# Fitting a minibinder to a bacterial GAF domain

The binder in this study covered a patch of a GAF domain-containing protein from Halalkalibacterium halodurans: a glycine-containing loop, a short helix with exposed aliphatic side chains, and a strand bearing phenylalanines. Basic residues lay where helix and strand met.

Target sequence: MDKSQILDELRLQIGCVPDSASTLTDFYAGIVQVLTDPLDDLCAAIFLTSANAFHKIVSEGGVPFTDQVRFGESLLSVVAIRGKLQCFFTSQDQTIISPFYNGHHLIGQLVIVVQASRYKVTEEDLIFVREVSRFIENQHIKYETMF

Starting binder, 94 residues: NEDEEEEEDFDEEDLEIIVEISEELIEILKEIFKLVKENPNDPEKQKLAKNFFAWMELYFEELDEFPNMSAEEREEFLERAEGHIEDFKAALAQ

Predicted structure:
Amino acid sequence: MDKSQILDELRLQIGCVPDSASTLTDFYAGIVQVLTDPLDDLCAAIFLTSANAFHKIVSEGGVPFTDQVRFGESLLSVVAIRGKLQCFFTSQDQTIISPFYNGHHLIGQLVIVVQASRYKVTEEDLIFVREVSRFIENQHIKYETMF
Amino acid sequence: NEDEEEEEDFDEEDLEIIVEISEELIEILKEIFKLVKENPNDPEKQKLAKNFFAWMELYFEELDEFPNMSAEEREEFLERAEGHIEDFKAALAQ
Repeated sequence: MDKSQILDELRLQIGCVPDSASTLTDFYAGIVQVLTDPLDDLCAAIFLTSANAFHKIVSEGGVPFTDQVRFGESLLSVVAIRGKLQCFFTSQDQTIISPFYNGHHLIGQLVIVVQASRYKVTEEDLIFVREVSRFIENQHIKYETMF
Repeated sequence: NEDEEEEEDFDEEDLEIIVEISEELIEILKEIFKLVKENPNDPEKQKLAKNFFAWMELYFEELDEFPNMSAEEREEFLERAEGHIEDFKAALAQ
């Protein structure tokens, strides 16, 4: 299957996650599940920002961070400082970290690990991950204002 | 690798160097966070931190172009980055 077709299918599935998510946590779990469904060796997680650390709240598979990561001690802080998506090499994997915001406030970071060298991350993949992060930003607002 | 795919296929040796730079960058980042927190009113230490963050931004901007670099450009980029890492480590040791 063509990569562009795979990414388009993922876009449709991501768009449907809110339909079955009753809480923000369910929404985050749905996002991570969709992102990791195409390949058994893809891993993903969402970290939320607290006053002094990043906290992993949902994950599928292993990511190269503990459940709580203090500021200034990881690549999560590099992305937080830069304020934009970056792909890193961690051991023999590729780790994509993408921040998402409410206004100027960093809500959290989406982490995707591409395991094994068979799959090479491209600009098209990074554009897609950024789109997912923007979708998360839009949906987070809706959950905050739902009454 | 084919010539057309060389920019998209990472050399294992280059990847190992990038991983090492990332690890060293994180160690420097830890020291910078500590230095700024412990010396909030020291303009020289604040300047060192600003210089590190500015370099870090440029490093990652250039790293985004790494797949499009020639083998020679990749070698030069990595050598420059290693040089900056050494400079920051030396500055923090003072």

The binder met this patch mainly through its second and third helices. All structures and effects on binding below were computed, and none was measured. Swaps always refer to the binder, and each candidate was built on the working design, the best so far.

## 1. I18L+L29E+F60L

In helix 2, Ile18 had no steady contact and Leu29 rested on the target's Gly72. In helix 3, Phe60 lay against the target's Val78, Arg82, Gln86 and Phe88. The candidate was predicted to be far worse than the start. No reliable pose emerged. Burying a charge or shrinking the ring could each have been costly.

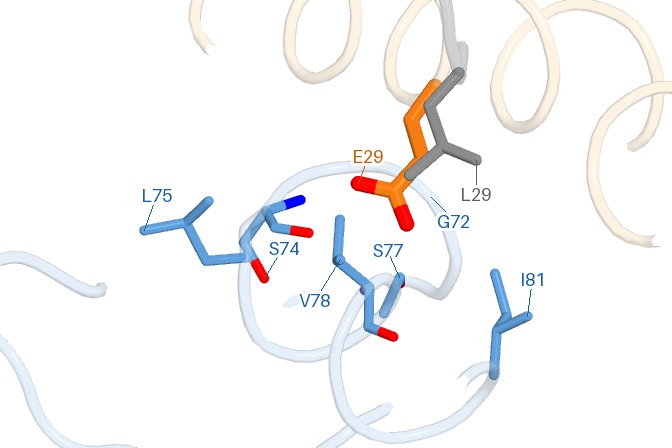
L29E near the target's Gly72, Ser74 and Val78, with the old side chain gray, the new one orange and target residues blue. In every panel, a dashed line is a polar contact in that particular model; the text goes by what most predictions agree on, which may be fewer bonds.

## 2. L63Q

Leu63, in helix 3, had no lasting contact with the target. The computed verdict was strongly stabilizing for binding, and this became the working design. Gln63 hydrogen-bonded to the target's Gln86, suggesting that an amide suited this polar spot where leucine had no such bond to offer.

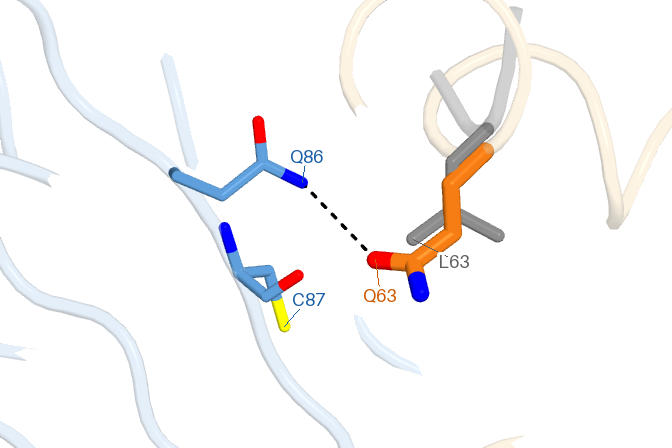
L63Q beside the target's Gln86 and Cys87.

## 3. F53Y+E57Y+Q63N

Along helix 3, Phe53 touched the target's Ile81, Glu57 formed salt bridges with its Arg82 and Lys84, and Gln63 bonded to its Gln86. Computationally, this binder compared very unfavorably with the working design. Its placement was uncertain. Removing the acid was one plausible cause, alongside the added hydroxyl and shorter amide.

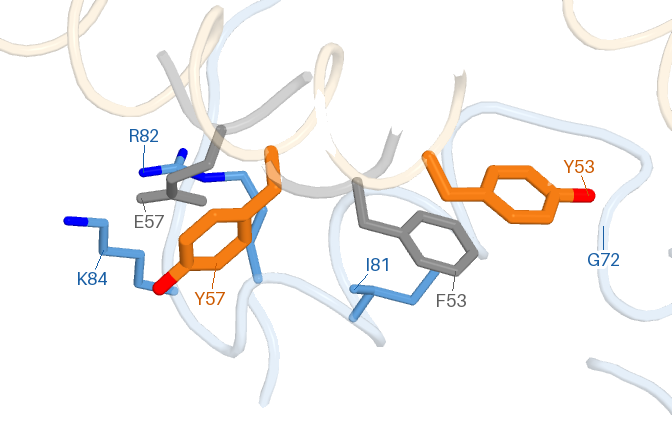
E57Y and F53Y with the target's Ile81, Arg82 and Lys84.

## 4. F60L

Phe60 spanned the target's helix and strand, from Val78 to Phe88. Changing it alone gave a far worse prediction. Leucine kept the target's Arg82 and Gln86 but lost Val78 and Phe88, while helix 2 rearranged, losing contacts with the target's loop. The broad ring apparently helped seat the whole binder.

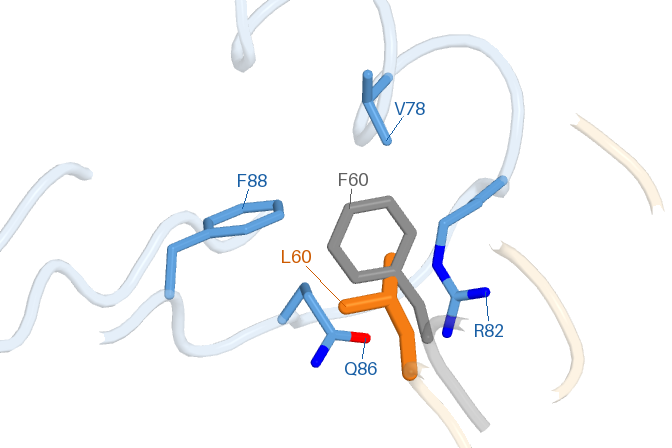
F60L among the target's Val78, Arg82, Gln86 and Phe88.

## 5. L15W

Leu15, early in helix 2, leaned on the target's Phe89. The swap was modelled as destabilizing for binding. Tryptophan reached the target's Phe89 and Lys120, but the pose shifted. The binder's Ser22 and Glu23 gained contacts, while its Phe10, Ile18 and Val19 left that phenylalanine. The bulk probably displaced useful packing.

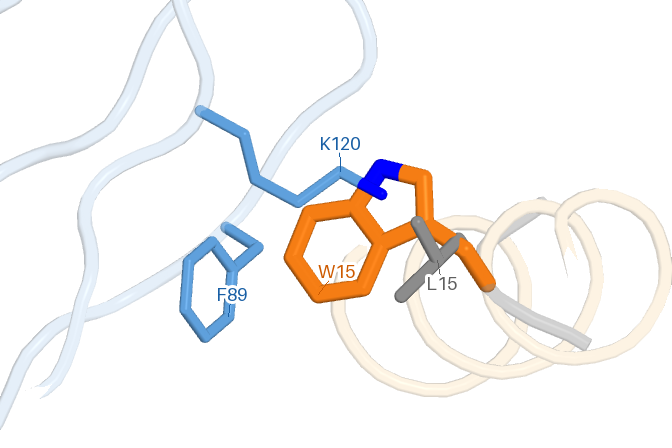
L15W near the target's Phe89 and Lys120, with the old binder laid onto the new pose.

## 6. L29I+F33Y+F53I

Leu29 covered the target's Gly72, Phe33 in helix 2 met its Phe71, Gly72 and Ile81, and Phe53 also touched Ile81. Predicted binding fell far below the working design's. Without a dependable pose, the cause was unclear, though branching or a hydroxyl might have disturbed this greasy cluster.

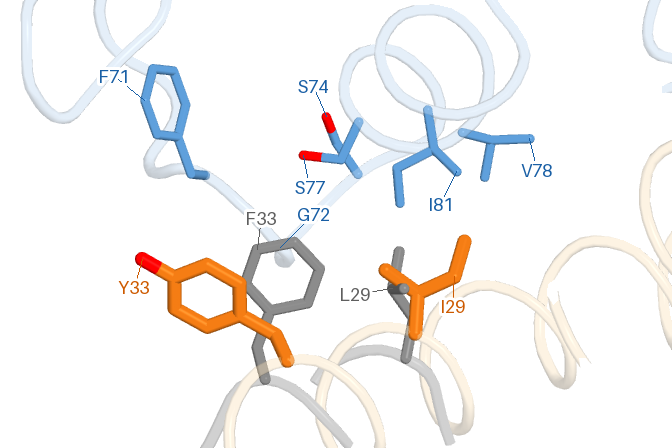
L29I and F33Y near the target's Phe71, Gly72 and Ile81.

## 7. E16A+E57D+K89R

Glu57 paired with the target's Arg82 and Lys84, while the binder's Glu16 (helix 2) and Lys89 (helix 4) had no steady contacts. The prediction improved, and all three swaps joined the working design. Asp57 retained only the Arg82 bridge, Ala16 and Arg89 stayed off the interface, and the binder's Asp9 gained a bridge to the target's Lys120. These contacts did not clearly explain the gain.

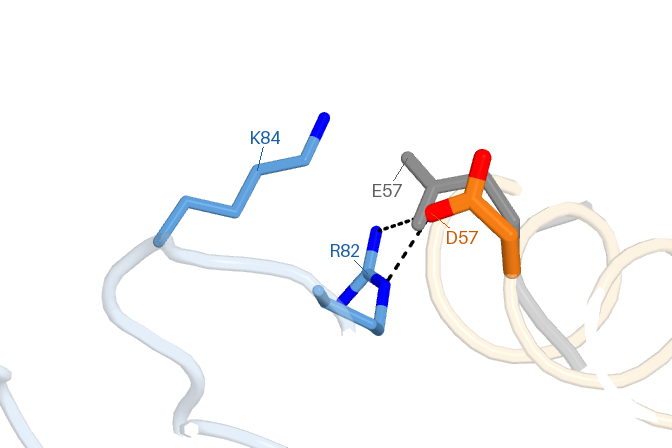
E57D beside the target's Arg82 and Lys84.

## 8. I26L+L29Q+D42S

Ile26, in helix 2, sat on the target's Ser74 and Leu75, Leu29 sat on its Gly72, and the binder's loop residue Asp42 had no steady partner. The computed effect was strongly destabilizing for binding. Gln29 found hydrogen bonds to the target's backbone, but Leu26 lost Leu75, and the binder's Lys30 lost a backbone hydrogen bond to Gly72. The new bonds seemingly could not replace the original fit.

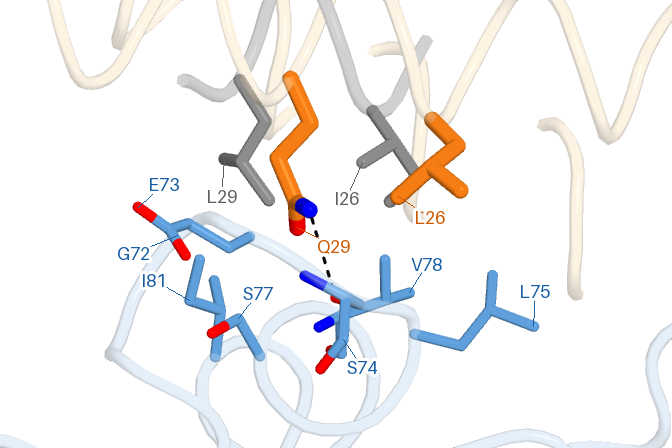
L29Q and I26L near the target's Gly72, Ser74, Leu75 and Val78.

## 9. F10Q+F33Y+M56F

Phe10, in helix 1, touched the target's Phe89. Phe33 met its Phe71, Gly72 and Ile81, and Met56, in helix 3, met its Val78 and Ile81. In the model, this binder compared very poorly with the working design. It had no trustworthy pose. Crowding around the target's Ile81 was possible, but no swap was isolated.

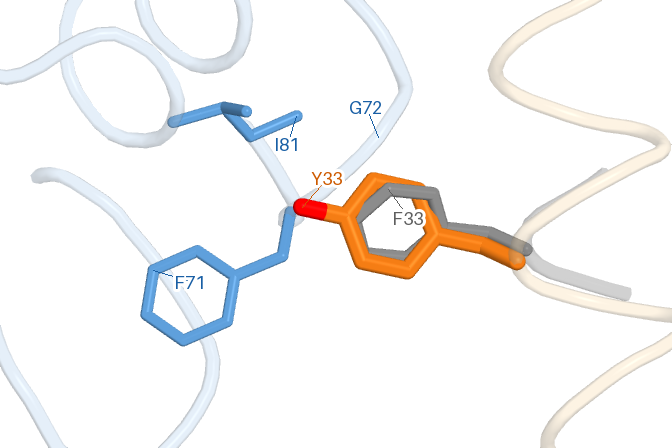
F33Y with the target's Phe71, Gly72 and Ile81.

## 10. L15A+K30R+E61W

Leu15 contacted the target's Phe89, Lys30 in helix 2 held its Gly72 and Glu73, and Glu61 in helix 3 bridged its Arg82 and Lys84. The result was predicted to be far worse. All three replacements merely grazed those partners. Losing the acid beside two positive charges probably contributed.

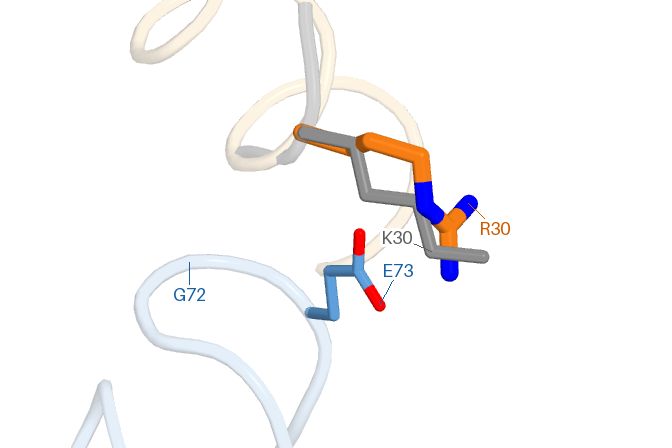
K30R beside the target's Gly72 and Glu73.

## 11. L15Q+S22L+D64N

Leu15 lay on the target's Phe89, which Ser22 in helix 2 only brushed, and Asp64 in helix 3 hydrogen-bonded to the target's Gln86. The modelled verdict was stabilizing for binding, making this the working design. Leu22 nestled against the target's Leu75 and Phe88, Asn64 kept the hydrogen bond, and Asp57 regained the target's Lys84. Gln15 barely reached Phe89. The added hydrophobic packing was a likely contributor, though it was never tested alone.

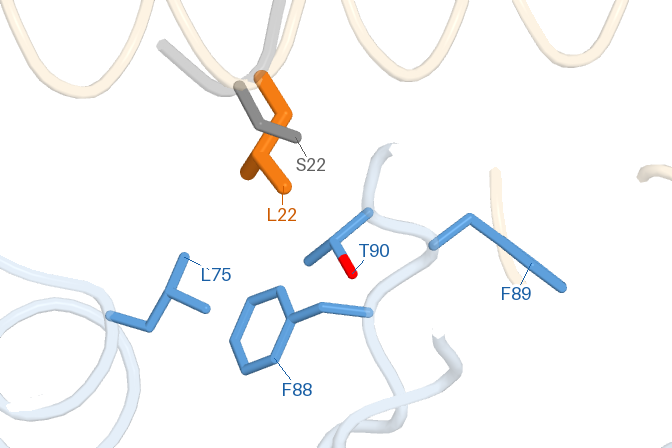
S22L among the target's Leu75, Phe88, Phe89 and Thr90.

## 12. F10H+Q15W+D57P

Phe10 and Gln15 skimmed the target's Lys120 and Phe89, respectively, while Asp57 bridged its Arg82 and Lys84. Computed binding was much less favorable than the working design's. No convincing pose formed. Proline removed a charge and may also have distorted helix 3.

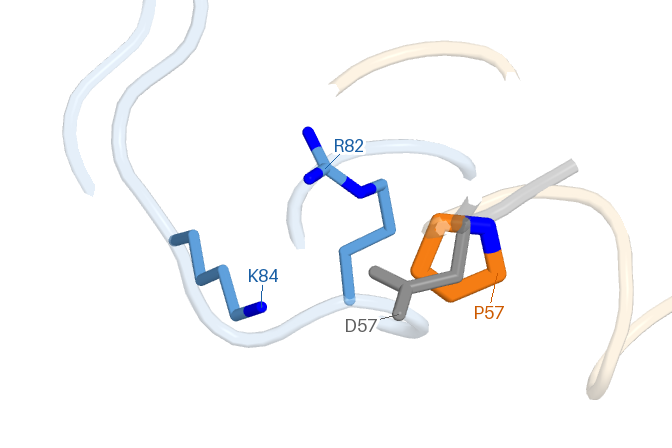
D57P near the target's Arg82 and Lys84, with the variant laid onto the earlier design's pose.

## 13. I26V+F53A+D57R

Ile26 contacted the target's Ser74 and Leu75, Phe53 its Ile81, and Asp57 its basic pair. The prediction was far worse. Val26 and Ala53 made only glancing contact, and Arg57 hydrogen-bonded to the backbone of the target's Ile81 in place of the salt bridges. Charge repulsion and lost packing were both plausible causes.

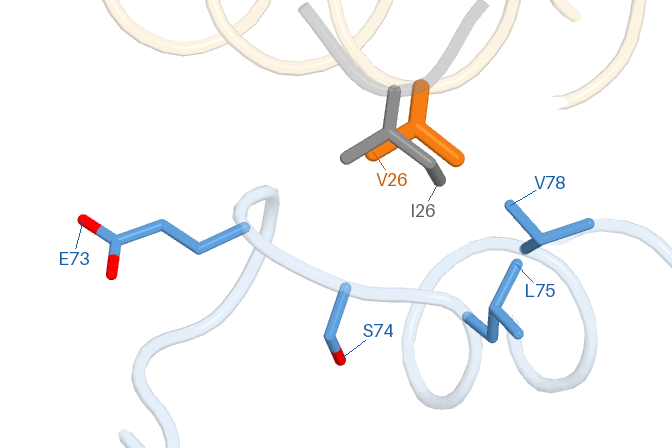
I26V near the target's Glu73, Ser74 and Leu75.

## 14. L29K+K30R+F53L

Leu29 and Lys30 met the target's loop at Gly72, and Phe53 met its Ile81. The swaps were predicted to be strongly destabilizing for binding. The binder could not be placed reliably, perhaps partly because lysine brought charge into a nonpolar contact.

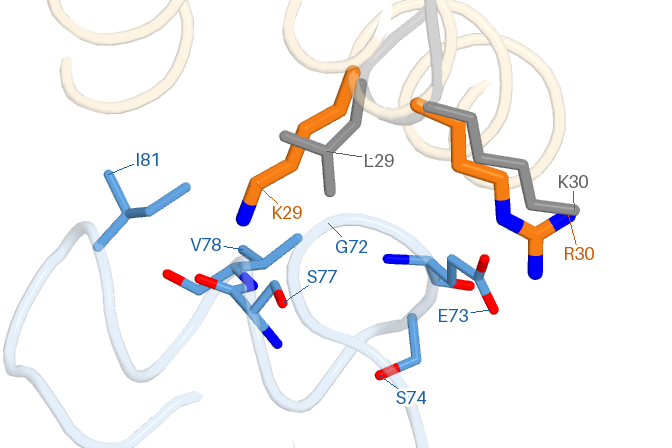
L29K and K30R near the target's Gly72 and Glu73, with the variant laid onto the earlier design's pose.

## 15. I26V

Ile26 rested on the target's Ser74 and Leu75. Computationally, this binder bound comparably to the working design, which was retained. Valine touched both only lightly, so this packing appeared to have some slack. Candidate 13's drop therefore probably depended on its other swaps.

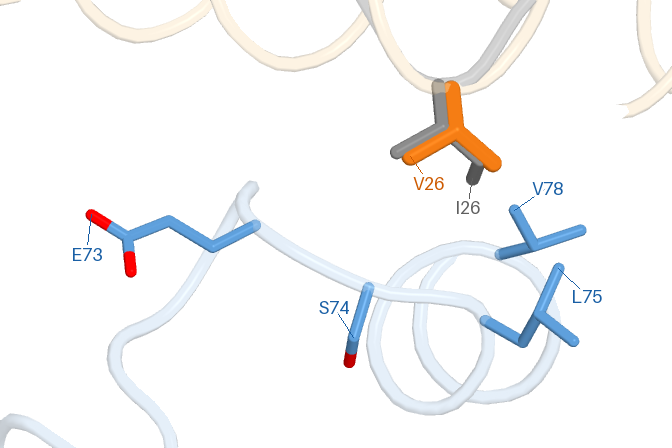
I26V with the target's Glu73, Ser74, Leu75 and Val78.

## 16. L29V+F33L+D57N

Leu29 and Phe33 covered the target's Gly72, with Phe33 also reaching its Phe71 and Ile81, and Asp57 paired with its Arg82 and Lys84. The candidate was predicted to be far worse. Val29 barely made contact, Leu33 kept only Ile81, and Asn57 offered just a hydrogen bond to Arg82. Thinner packing and lost charge pairing may both have mattered.

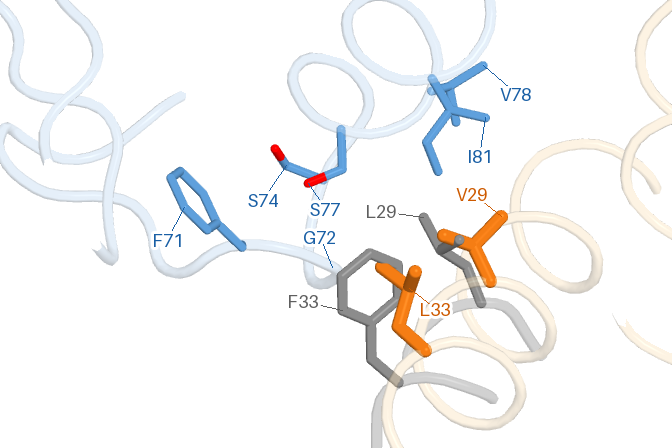
L29V and F33L near the target's Phe71, Gly72 and Ile81.

## The final design

Candidate 11 was the best overall, carrying L15Q+E16A+S22L+E57D+L63Q+D64N+K89R. It was predicted to be far better than the start, with a confidently modelled interface.

Final sequence: NEDEEEEEDFDEEDQAIIVEILEELIEILKEIFKLVKENPNDPEKQKLAKNFFAWMDLYFEEQNEFPNMSAEEREEFLERAEGHIEDFRAALAQ

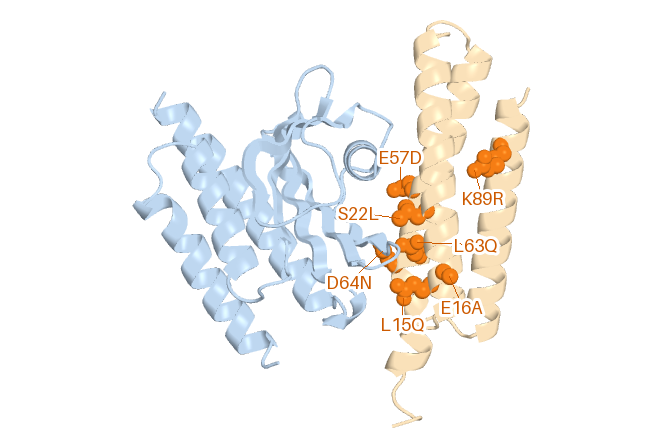
The final complex, with the target pale blue, the binder pale orange and side chains that differ from the start as orange spheres.

## What this target wants

The predictions favored a hydrophobic face with polar partners alongside it. Binder Phe60 was the clearest anchor, reaching the target's Val78 and Phe88 where leucine could not. Binder Leu29, Phe33, Phe53 and Met56 covered the target's Gly72 and Ile81 region, and Leu22 met its Leu75 and Phe88. These five were only changed in combination, so their individual weights remained uncertain. Binder position 26 accepted isoleucine or valine.

The models also favored acids at binder positions 57 and 61, facing the target's Arg82 and Lys84, and hydrogen-bonding side chains near its Gln86. Glutamine at binder position 63 gave a large predicted gain alone, although Asn64 supplied that bond in the final model.

The predictions argued against shrinking the binder's Phe60 or placing tryptophan at its position 15. Less directly, they disfavored removing either acid, introducing polarity at position 29, or replacing Lys30, Phe33 or Phe53.